# Designing a minibinder against a bacterial HEPN domain-containing protein

The target is a bacterial HEPN domain-containing protein.

Target sequence: MNGEVKNPVDKTREIKKLLSIATIELRAASINFFSPEPLLEDSFFHCQTSITKAFSAFLLFNGIDFDQNDGIKKLAELCRTADADIAELCAQILNMREHPRNTTFKTDEEELKTVIITAEKTFQKVIEKMPLEFFKK

Starting binder sequence: MSAEEIADEVIEDYENGKDSDDEVFEKLLKAKSDPEGEKIFSELMKKILKKRNTKKFFRLRDLVYKALLSD

Predicted structure:
């Protein structure tokens, strides 16, 4: 079921929805990081979610099957094998710690800054694979 | 103007306070329709990535993404 497309308009709408969610998650990560009392673990989790949505959009755009419940590591592996231009970024993500959404996960500002950069690069590299005409109505 | 020069001007005008959020957003929508739009957005994203680490540049990033994904 996941990744099934009934017609081209539905596929385009789904890809843009995933990209939109990815940008919302990046915004949330930035808000949590620049808070007067930074919420580092929440920011980390938002970065992780942004990456999964960007990778899902990339896979859907390229017609590559994936499960909507696949985690960041599975999605990164699929993207790494699909495109040489993003393979190095995917390898970096494969080495990144995964936030399990529990109270025992902790990070620091230096790790989080790297993760934010990675999430930003991921979105931008995914967008670069899509022609601007895709984003025009 | 070149795509790089347009991107530089957008960033500079926002950074220096010449343009509000709404004003820069309208410039970005116009850039999307420009014949050089693909290059302009590529330059914007590249330059914003290099200047990250401030709240103002994260806001500019978000405006660029919003314009790109707008109808």
């Amino acid at each position: 079921m996941n990744g099934e497309v009934k017609n081209p308009v539905d596929k385009t709408r789904e890809i843009k929805k995933l990209l939109s969610i990815a940008t919302i998650e990046l915004r949330a990560a930035s808000i949590n990081f620049f808070s007067p009392e930074p919420l580092l673990e929440d920011s980390f989790f938002h970065c992780q979610t942004s990456i999964t949505k960007a990778f899902s959009a990339f896979l859907l755009f390229n017609g590559i099957d994936f499960d909507q419940n696949d985690g960041i590591k599975k999605l990164a592996e699929l993207c790494r094998t699909a495109d040489a231009d993003i393979a190095e970024l995917c390898a970096q993500i494969l080495n990144m710690r995964e936030h399990p959404r529990n109270t025992t996960f902790k990070t620091d500002e230096e790790e989080l800054k790297t993760v934010i950069i990675t999430a930003e690069k991921t979105f931008q590299k995914v967008i670069e694979k899509m022609p601007l005409e895709f984003f025009k109505k | 103007m070149s795509a790089e020069e347009i991107a530089d001007e957008v960033i500079e005008d926002y950074e220096n306070g010449k343009d509000s959020d709404d004003e820069v957003f309208e410039k970005l929508l116009k850039a999307k329709s420009d014949p050089e739009g693909e290059k302009i957005f590529s330059e914007l994203m590249k330059k914003i990535l290099k200047k990250r680490n401030t709240k103002k540049f994260f806001r500019l990033r978000d405006l660029v993404y919003k314009a790109l994904l707008s109808d």

Every structure and outcome here comes from computational prediction, and none is an experimental measurement of binding.

## 1. What do L49->M and F58->S do to the starting binder?

The mutant ranks about the same. On binder helix 3, M49 keeps leucine's contact with target K121 and also reaches E120. On helix 4, F58 lies against target S30, F34, I116 and E120, whereas the small serine only hydrogen-bonds to S30. Binder R59 also ends up near the like-charged target R27. Gains and losses may cancel, and the starting design remains the baseline.

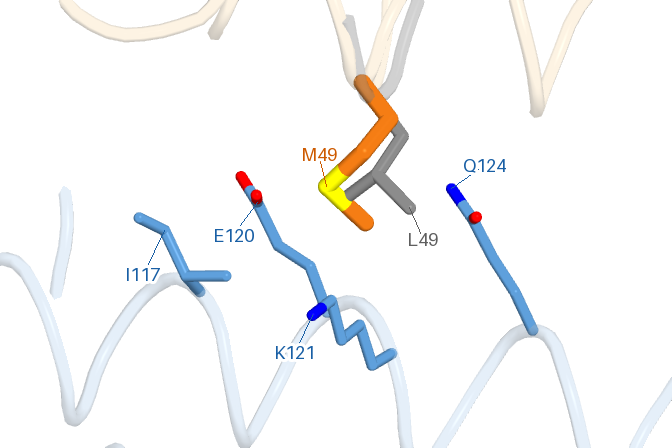
L49->M beside target I117, E120, K121 and Q124, with the old side chain gray, the new one orange and target residues blue. Each close-up shows one of several predicted models, with close polar atoms joined by dashes; the text follows the consensus of the predictions, so the two can differ.

## 2. How does the binder take G37->W, M45->D, T54->L and K55->M?

Together they are predicted to be severely damaging, and the model finds no reliable binding arrangement. In the baseline, M45 rests against target Q124 and I127, and K55 against target F34, while G37 and T54 only graze the target. A charge beside I127 or a bulky tryptophan near target L132 could be responsible, but the mutations cannot be separated.

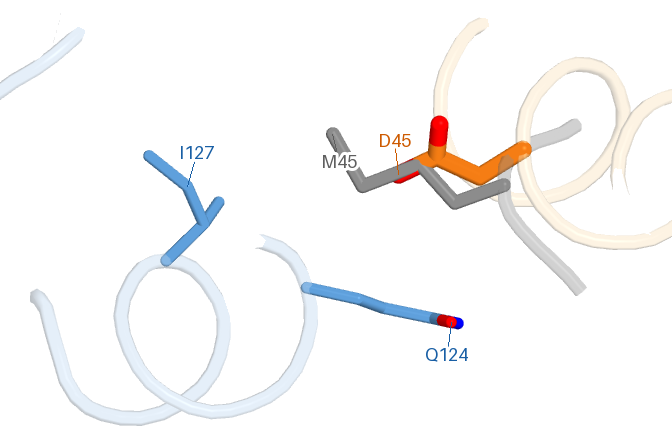
M45->D with target Q124 and I127.

## 3. What about the milder-looking K46->R and D62->S?

This pair ranks far worse, and its position on the target is uncertain. Binder K46 originally just brushes target Q124, while D62 on helix 4 sits against target R27. Serine removes a negative charge beside that arginine, a plausible cost, though K46->R may contribute.

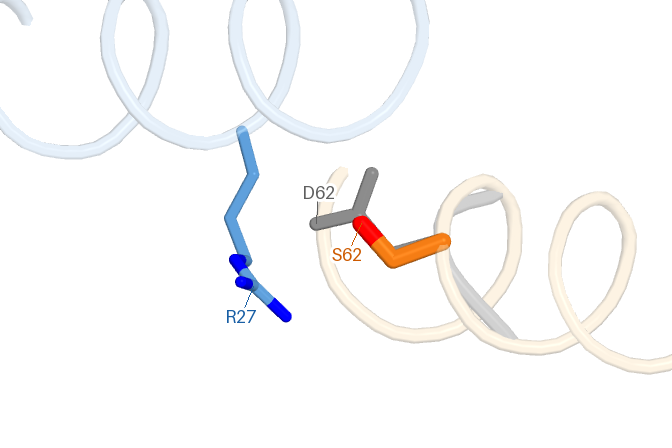
D62->S near target R27, with the mutant laid onto the baseline's pose.

## 4. What happens with L49->N and Y65->L?

The mutant underperforms badly in silico. L65 still touches target T23 and F123, but lacks tyrosine's ring and its hydrogen bond to Q124. N49 trades contact with target K121 for a hydrogen bond to Q124, and binder M45 loses target I127. Although binder D62 gains a salt bridge to target R27, polar gains apparently cannot make up for thinner packing.

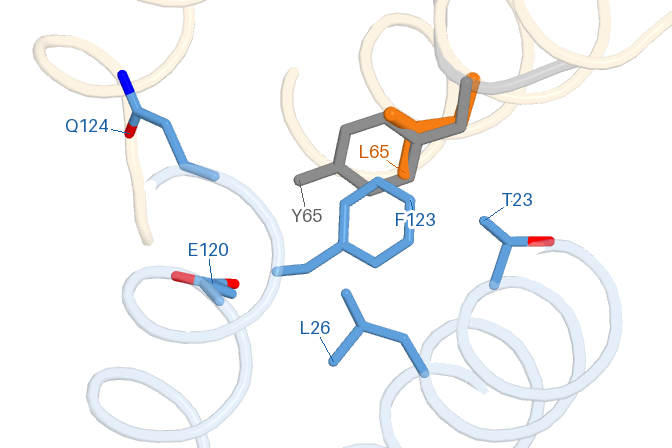
Y65->L among target T23, L26, E120, F123 and Q124.

## 5. How do L68->T and S70->M fare?

They rank far worse, leaving no dependable model of the complex. Binder L68, late in helix 4, normally meets the hydrophobic target residues I127 and F135, while S70 in the tail hardly reaches F135. A shorter, more polar threonine probably suits that patch poorly, although it is not tested alone.

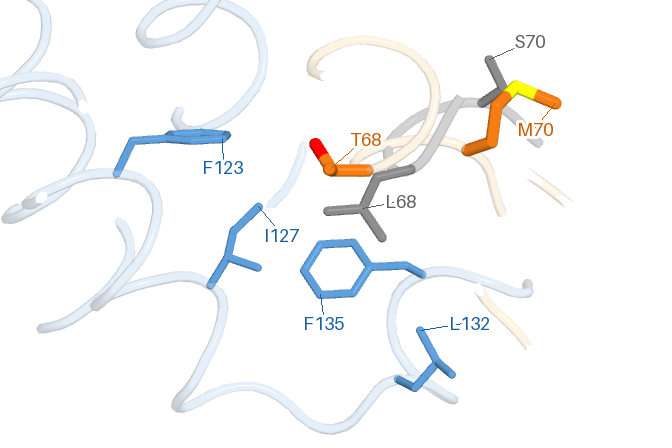
L68->T and S70->M near target F123, I127, L132 and F135.

## 6. Do K32->M and M45->G change the picture?

Both together are predicted to be tolerated, with little change in rank. On binder helix 2, M32 gives up lysine's hydrogen bond to the target F135 backbone but nestles against L132 and F135. G45 loses target I127 and nearly all contact with Q124, while binder L49 reaches target E120 and binder R52 forms a salt bridge with it. Methionine at 45 appears dispensable in this setting, but the baseline stays.

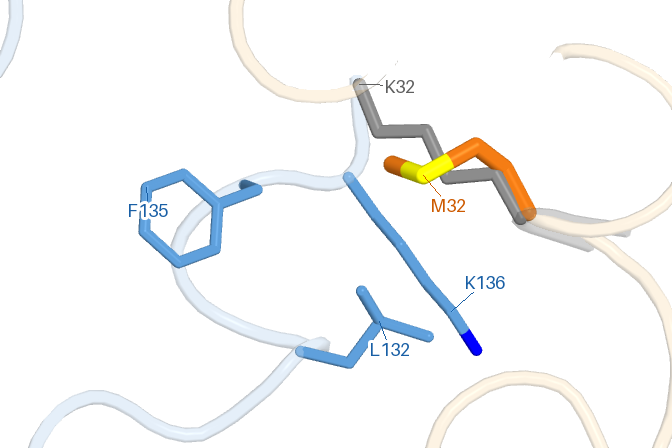
K32->M with target L132, F135 and K136.

## 7. Where do M45->E and F58->M leave the design?

It ranks worse. E45 keeps contact with target I127, putting a charge beside a hydrophobic residue, and loses Q124. M58 holds target S30 and F34 but not I116 or E120. Binder Y65 also loses its hydrogen bond to target Q124. Since mutant 1 tolerates serine at 58, losing the ring seems an incomplete explanation.

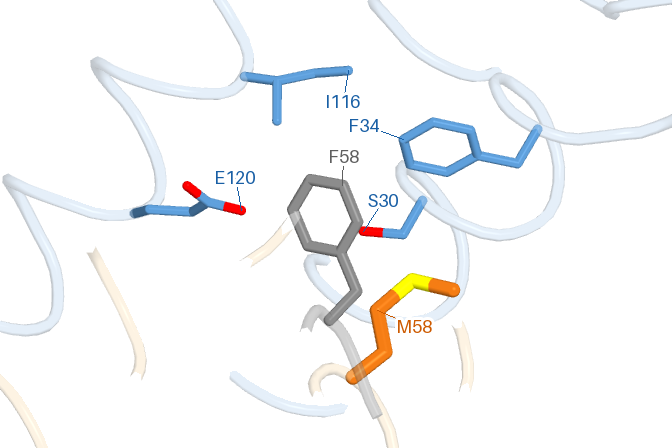
F58->M with target S30, F34, I116 and E120.

## 8. What comes of S42->R, M45->N, F57->R and Y65->F?

This mutant outperforms the baseline in silico and replaces it, with all four mutations carried forward. Binder positions 42 and 57 previously make no lasting contact. Now R42 on helix 3 forms a salt bridge with target E128 and hydrogen-bonds to its backbone, while R57 on helix 4 pairs with target E120.

F65 loses the tyrosine hydrogen bond but lies against target T23, L26, F123 and Q124, and N45 keeps Q124 while releasing I127. Matching the target's glutamates while keeping a ring at 65 is a likely explanation, though no single mutation can take the credit.

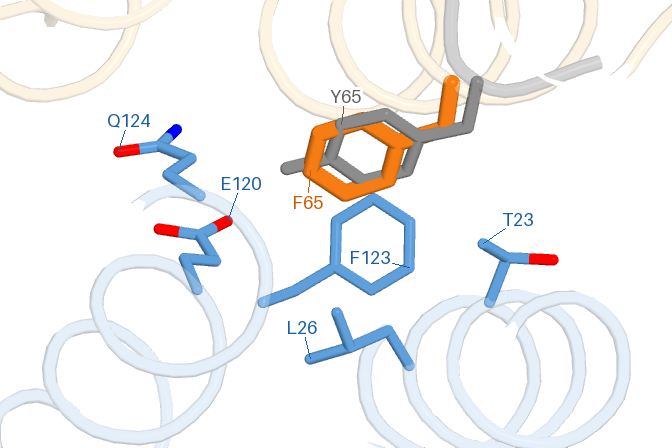
Y65->F among target T23, L26, E120, F123 and Q124.

## 9. What is the effect of I48->L and K55->P?

The pair is predicted to be advantageous and becomes the baseline. Binder residue 48 has no steady target contact either way, and P55 meets target F34 as lysine does. Proline often suits the start of a helix, so it may settle helix 4. Elsewhere, binder N45 gains a hydrogen bond to target E128, binder F58 reaches target I117, and binder F65 reaches target E120, suggesting an indirect improvement in fit.

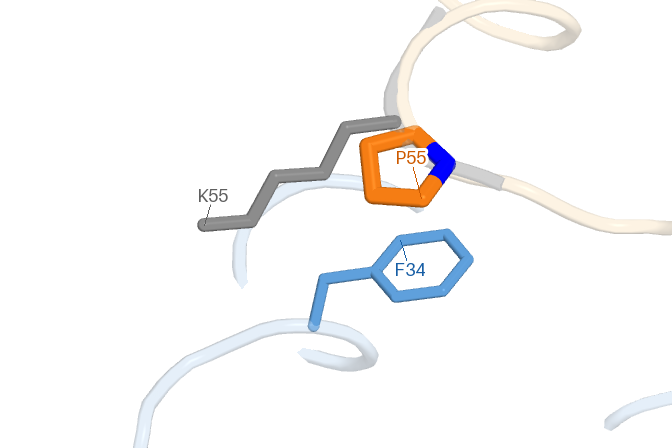
K55->P beside target F34.

## 10. How does helix 3 respond to G37->F and E38->L?

The mutant underperforms in silico. F37 adds contact with target L132 and F135, where glycine scarcely touches L132. L38 stays against L132 but loses glutamate's hydrogen bond to its backbone. Binder K32 no longer rests on target F135, and binder R42 and N45 lose their hydrogen bonds to target E128. Despite new contacts elsewhere, the added bulk seems to disturb more than it contributes.

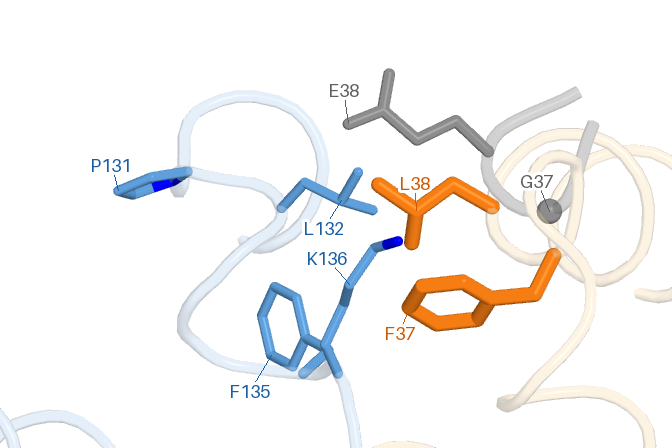
E38->L and G37->F with target P131, L132, F135 and K136.

## 11. What follows from K32->R and R57->H?

The prediction is heavy damage. R32 preserves lysine's hydrogen bonds to target F135 and K136 but no longer lies against F135. The shorter, mostly neutral H57 loses the salt bridge to target E120. Binder R42 also loses its salt bridge to target E128, so a weakened hold on both glutamates may explain the drop.

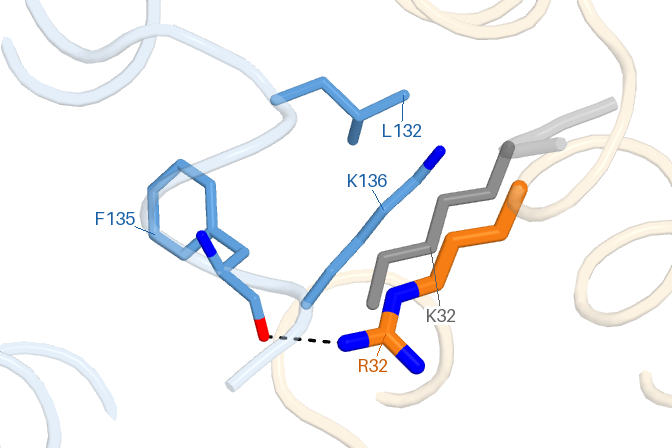
K32->R with target L132, F135 and K136.

## 12. What do G37->K, P55->L, D62->N and D71->K do together?

They rank far worse, and the model cannot place the binder with confidence. The mutations remove the proline beside target F34, neutralize the aspartate beside target R27, and put lysines near target L132 and K137. Charge repulsion is plausible. As in mutant 3, losing D62 accompanies a collapse, but again other mutations share the suspicion.

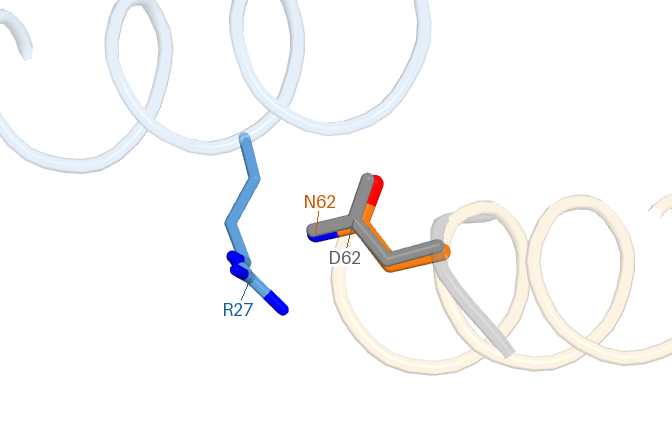
D62->N near target R27, with the mutant laid onto the baseline's pose.

## 13. How about K32->L with R57->V?

This mutant also underperforms by a wide margin in silico. L32 only skims target L132 and K136, losing lysine's hydrogen bonds, and V57 cannot pair with target E120. Binder R42's salt bridge to target E128 disappears too. Methionine at 32 is tolerated in mutant 6, while this mutant and mutant 11 both remove R57, making that loss the likelier shared cause.

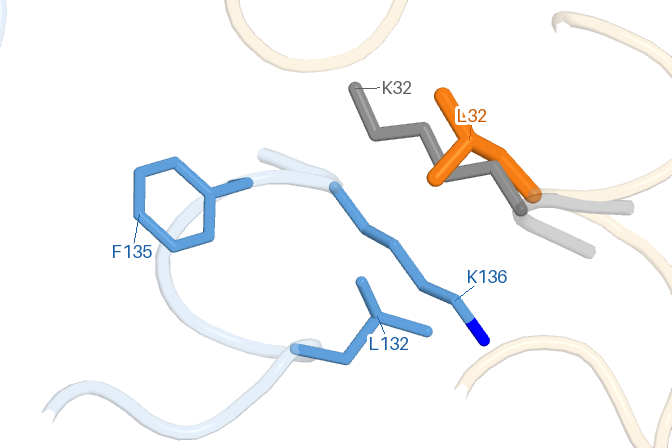
K32->L with target L132, F135 and K136.

## 14. Do E15->M and S33->A make a difference?

The mutant ranks better, and both mutations join the baseline. Position 15 on binder helix 1 has no steady target contact before or after. A33 on helix 2 just grazes target K136, which serine does not, and binder N45 gains a backbone hydrogen bond to target Q124. These small shifts do not really explain the gain, though alanine's preference for helices may help.

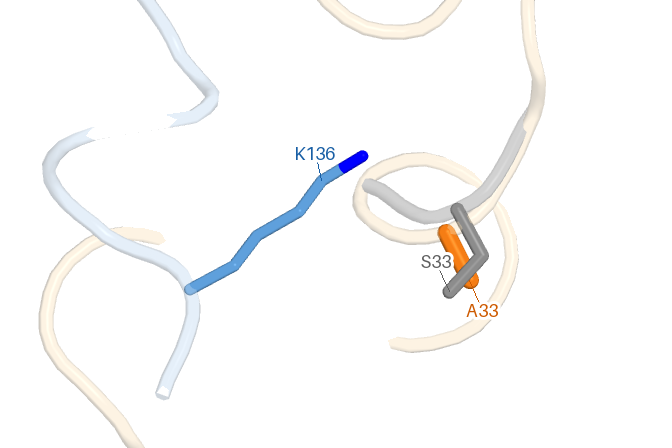
S33->A near target K136.

## 15. What happens at the end of helix 4 with L68->A and L69->Y?

The changes are predicted to be very damaging. A68 loses leucine's contacts with target I127 and F135. The larger Y69 keeps F135 but leaves target L19 and S20 for T23 and F123. The whole binder shifts, and its K32 loses the hydrogen bonds to target F135 and K136. Shrinking one leucine while enlarging its neighbor probably spoils the fit.

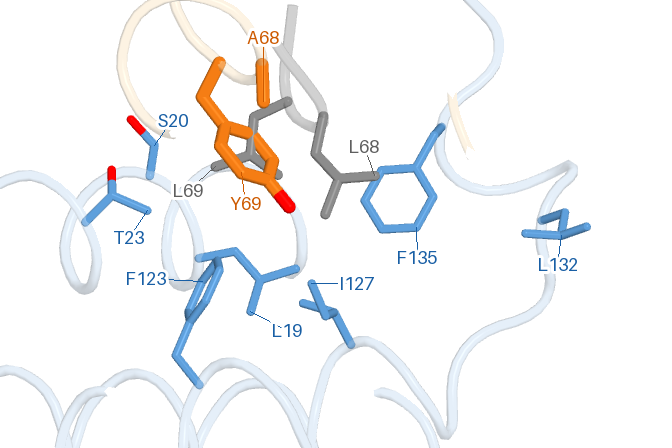
L69->Y and L68->A among target L19, S20, T23, F123, I127, L132 and F135.

## 16. What is the result of F58->M, F65->K, L68->A and L69->A?

The mutant ranks far worse, with no trustworthy bound structure. In the baseline, these helix 4 residues cover a strip running from target F34 and I116, past L26 and F123, to L19 and F135. Removing both rings, trimming both leucines and adding a charge probably strips away too much hydrophobic contact.

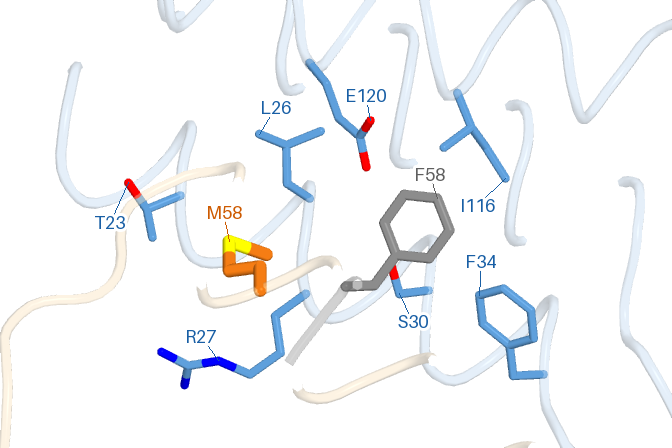
F58->M with target T23, L26, R27, S30, F34, I116 and E120.

## The design and what this target wants

The best design is mutant 14, which ranks far better than the start and has a confidently predicted interface. It carries E15->M, S33->A, S42->R, M45->N, I48->L, K55->P, F57->R and Y65->F.

Final binder sequence: MSAEEIADEVIEDYMNGKDSDDEVFEKLLKAKADPEGEKIFRELNKKLLKKRNTPKRFRLRDLVFKALLSD

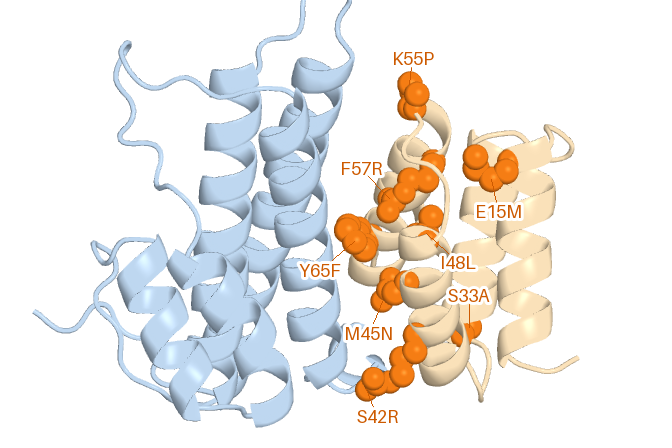
The whole final complex, with the target pale blue, the binder pale orange and side chains that differ from the start as orange spheres.

The predictions favor a hydrophobic face on binder helix 4: an aromatic ring at 65 against target L26 and F123, and leucines at 68 and 69 against target I127, F135 and L19. Binder P55 and F58 cover target F34, though 58 appears more forgiving.

Around that face, they favor complementary charges: binder R42 for target E128, binder R57 and R61 for target E120, and binder D62 beside target R27. R61, never mutated, also hydrogen-bonds to target L26 and S30. Binder N45 suits target Q124 and E128, and binder K32 holds the backbone at target F135.

The modelled results argue against shrinking the side chains at binder 65 and 68, removing the charge at 57 or 62, placing an acid at 45, or adding bulk at 37. Because every mutant combines mutations, these preferences remain inferences.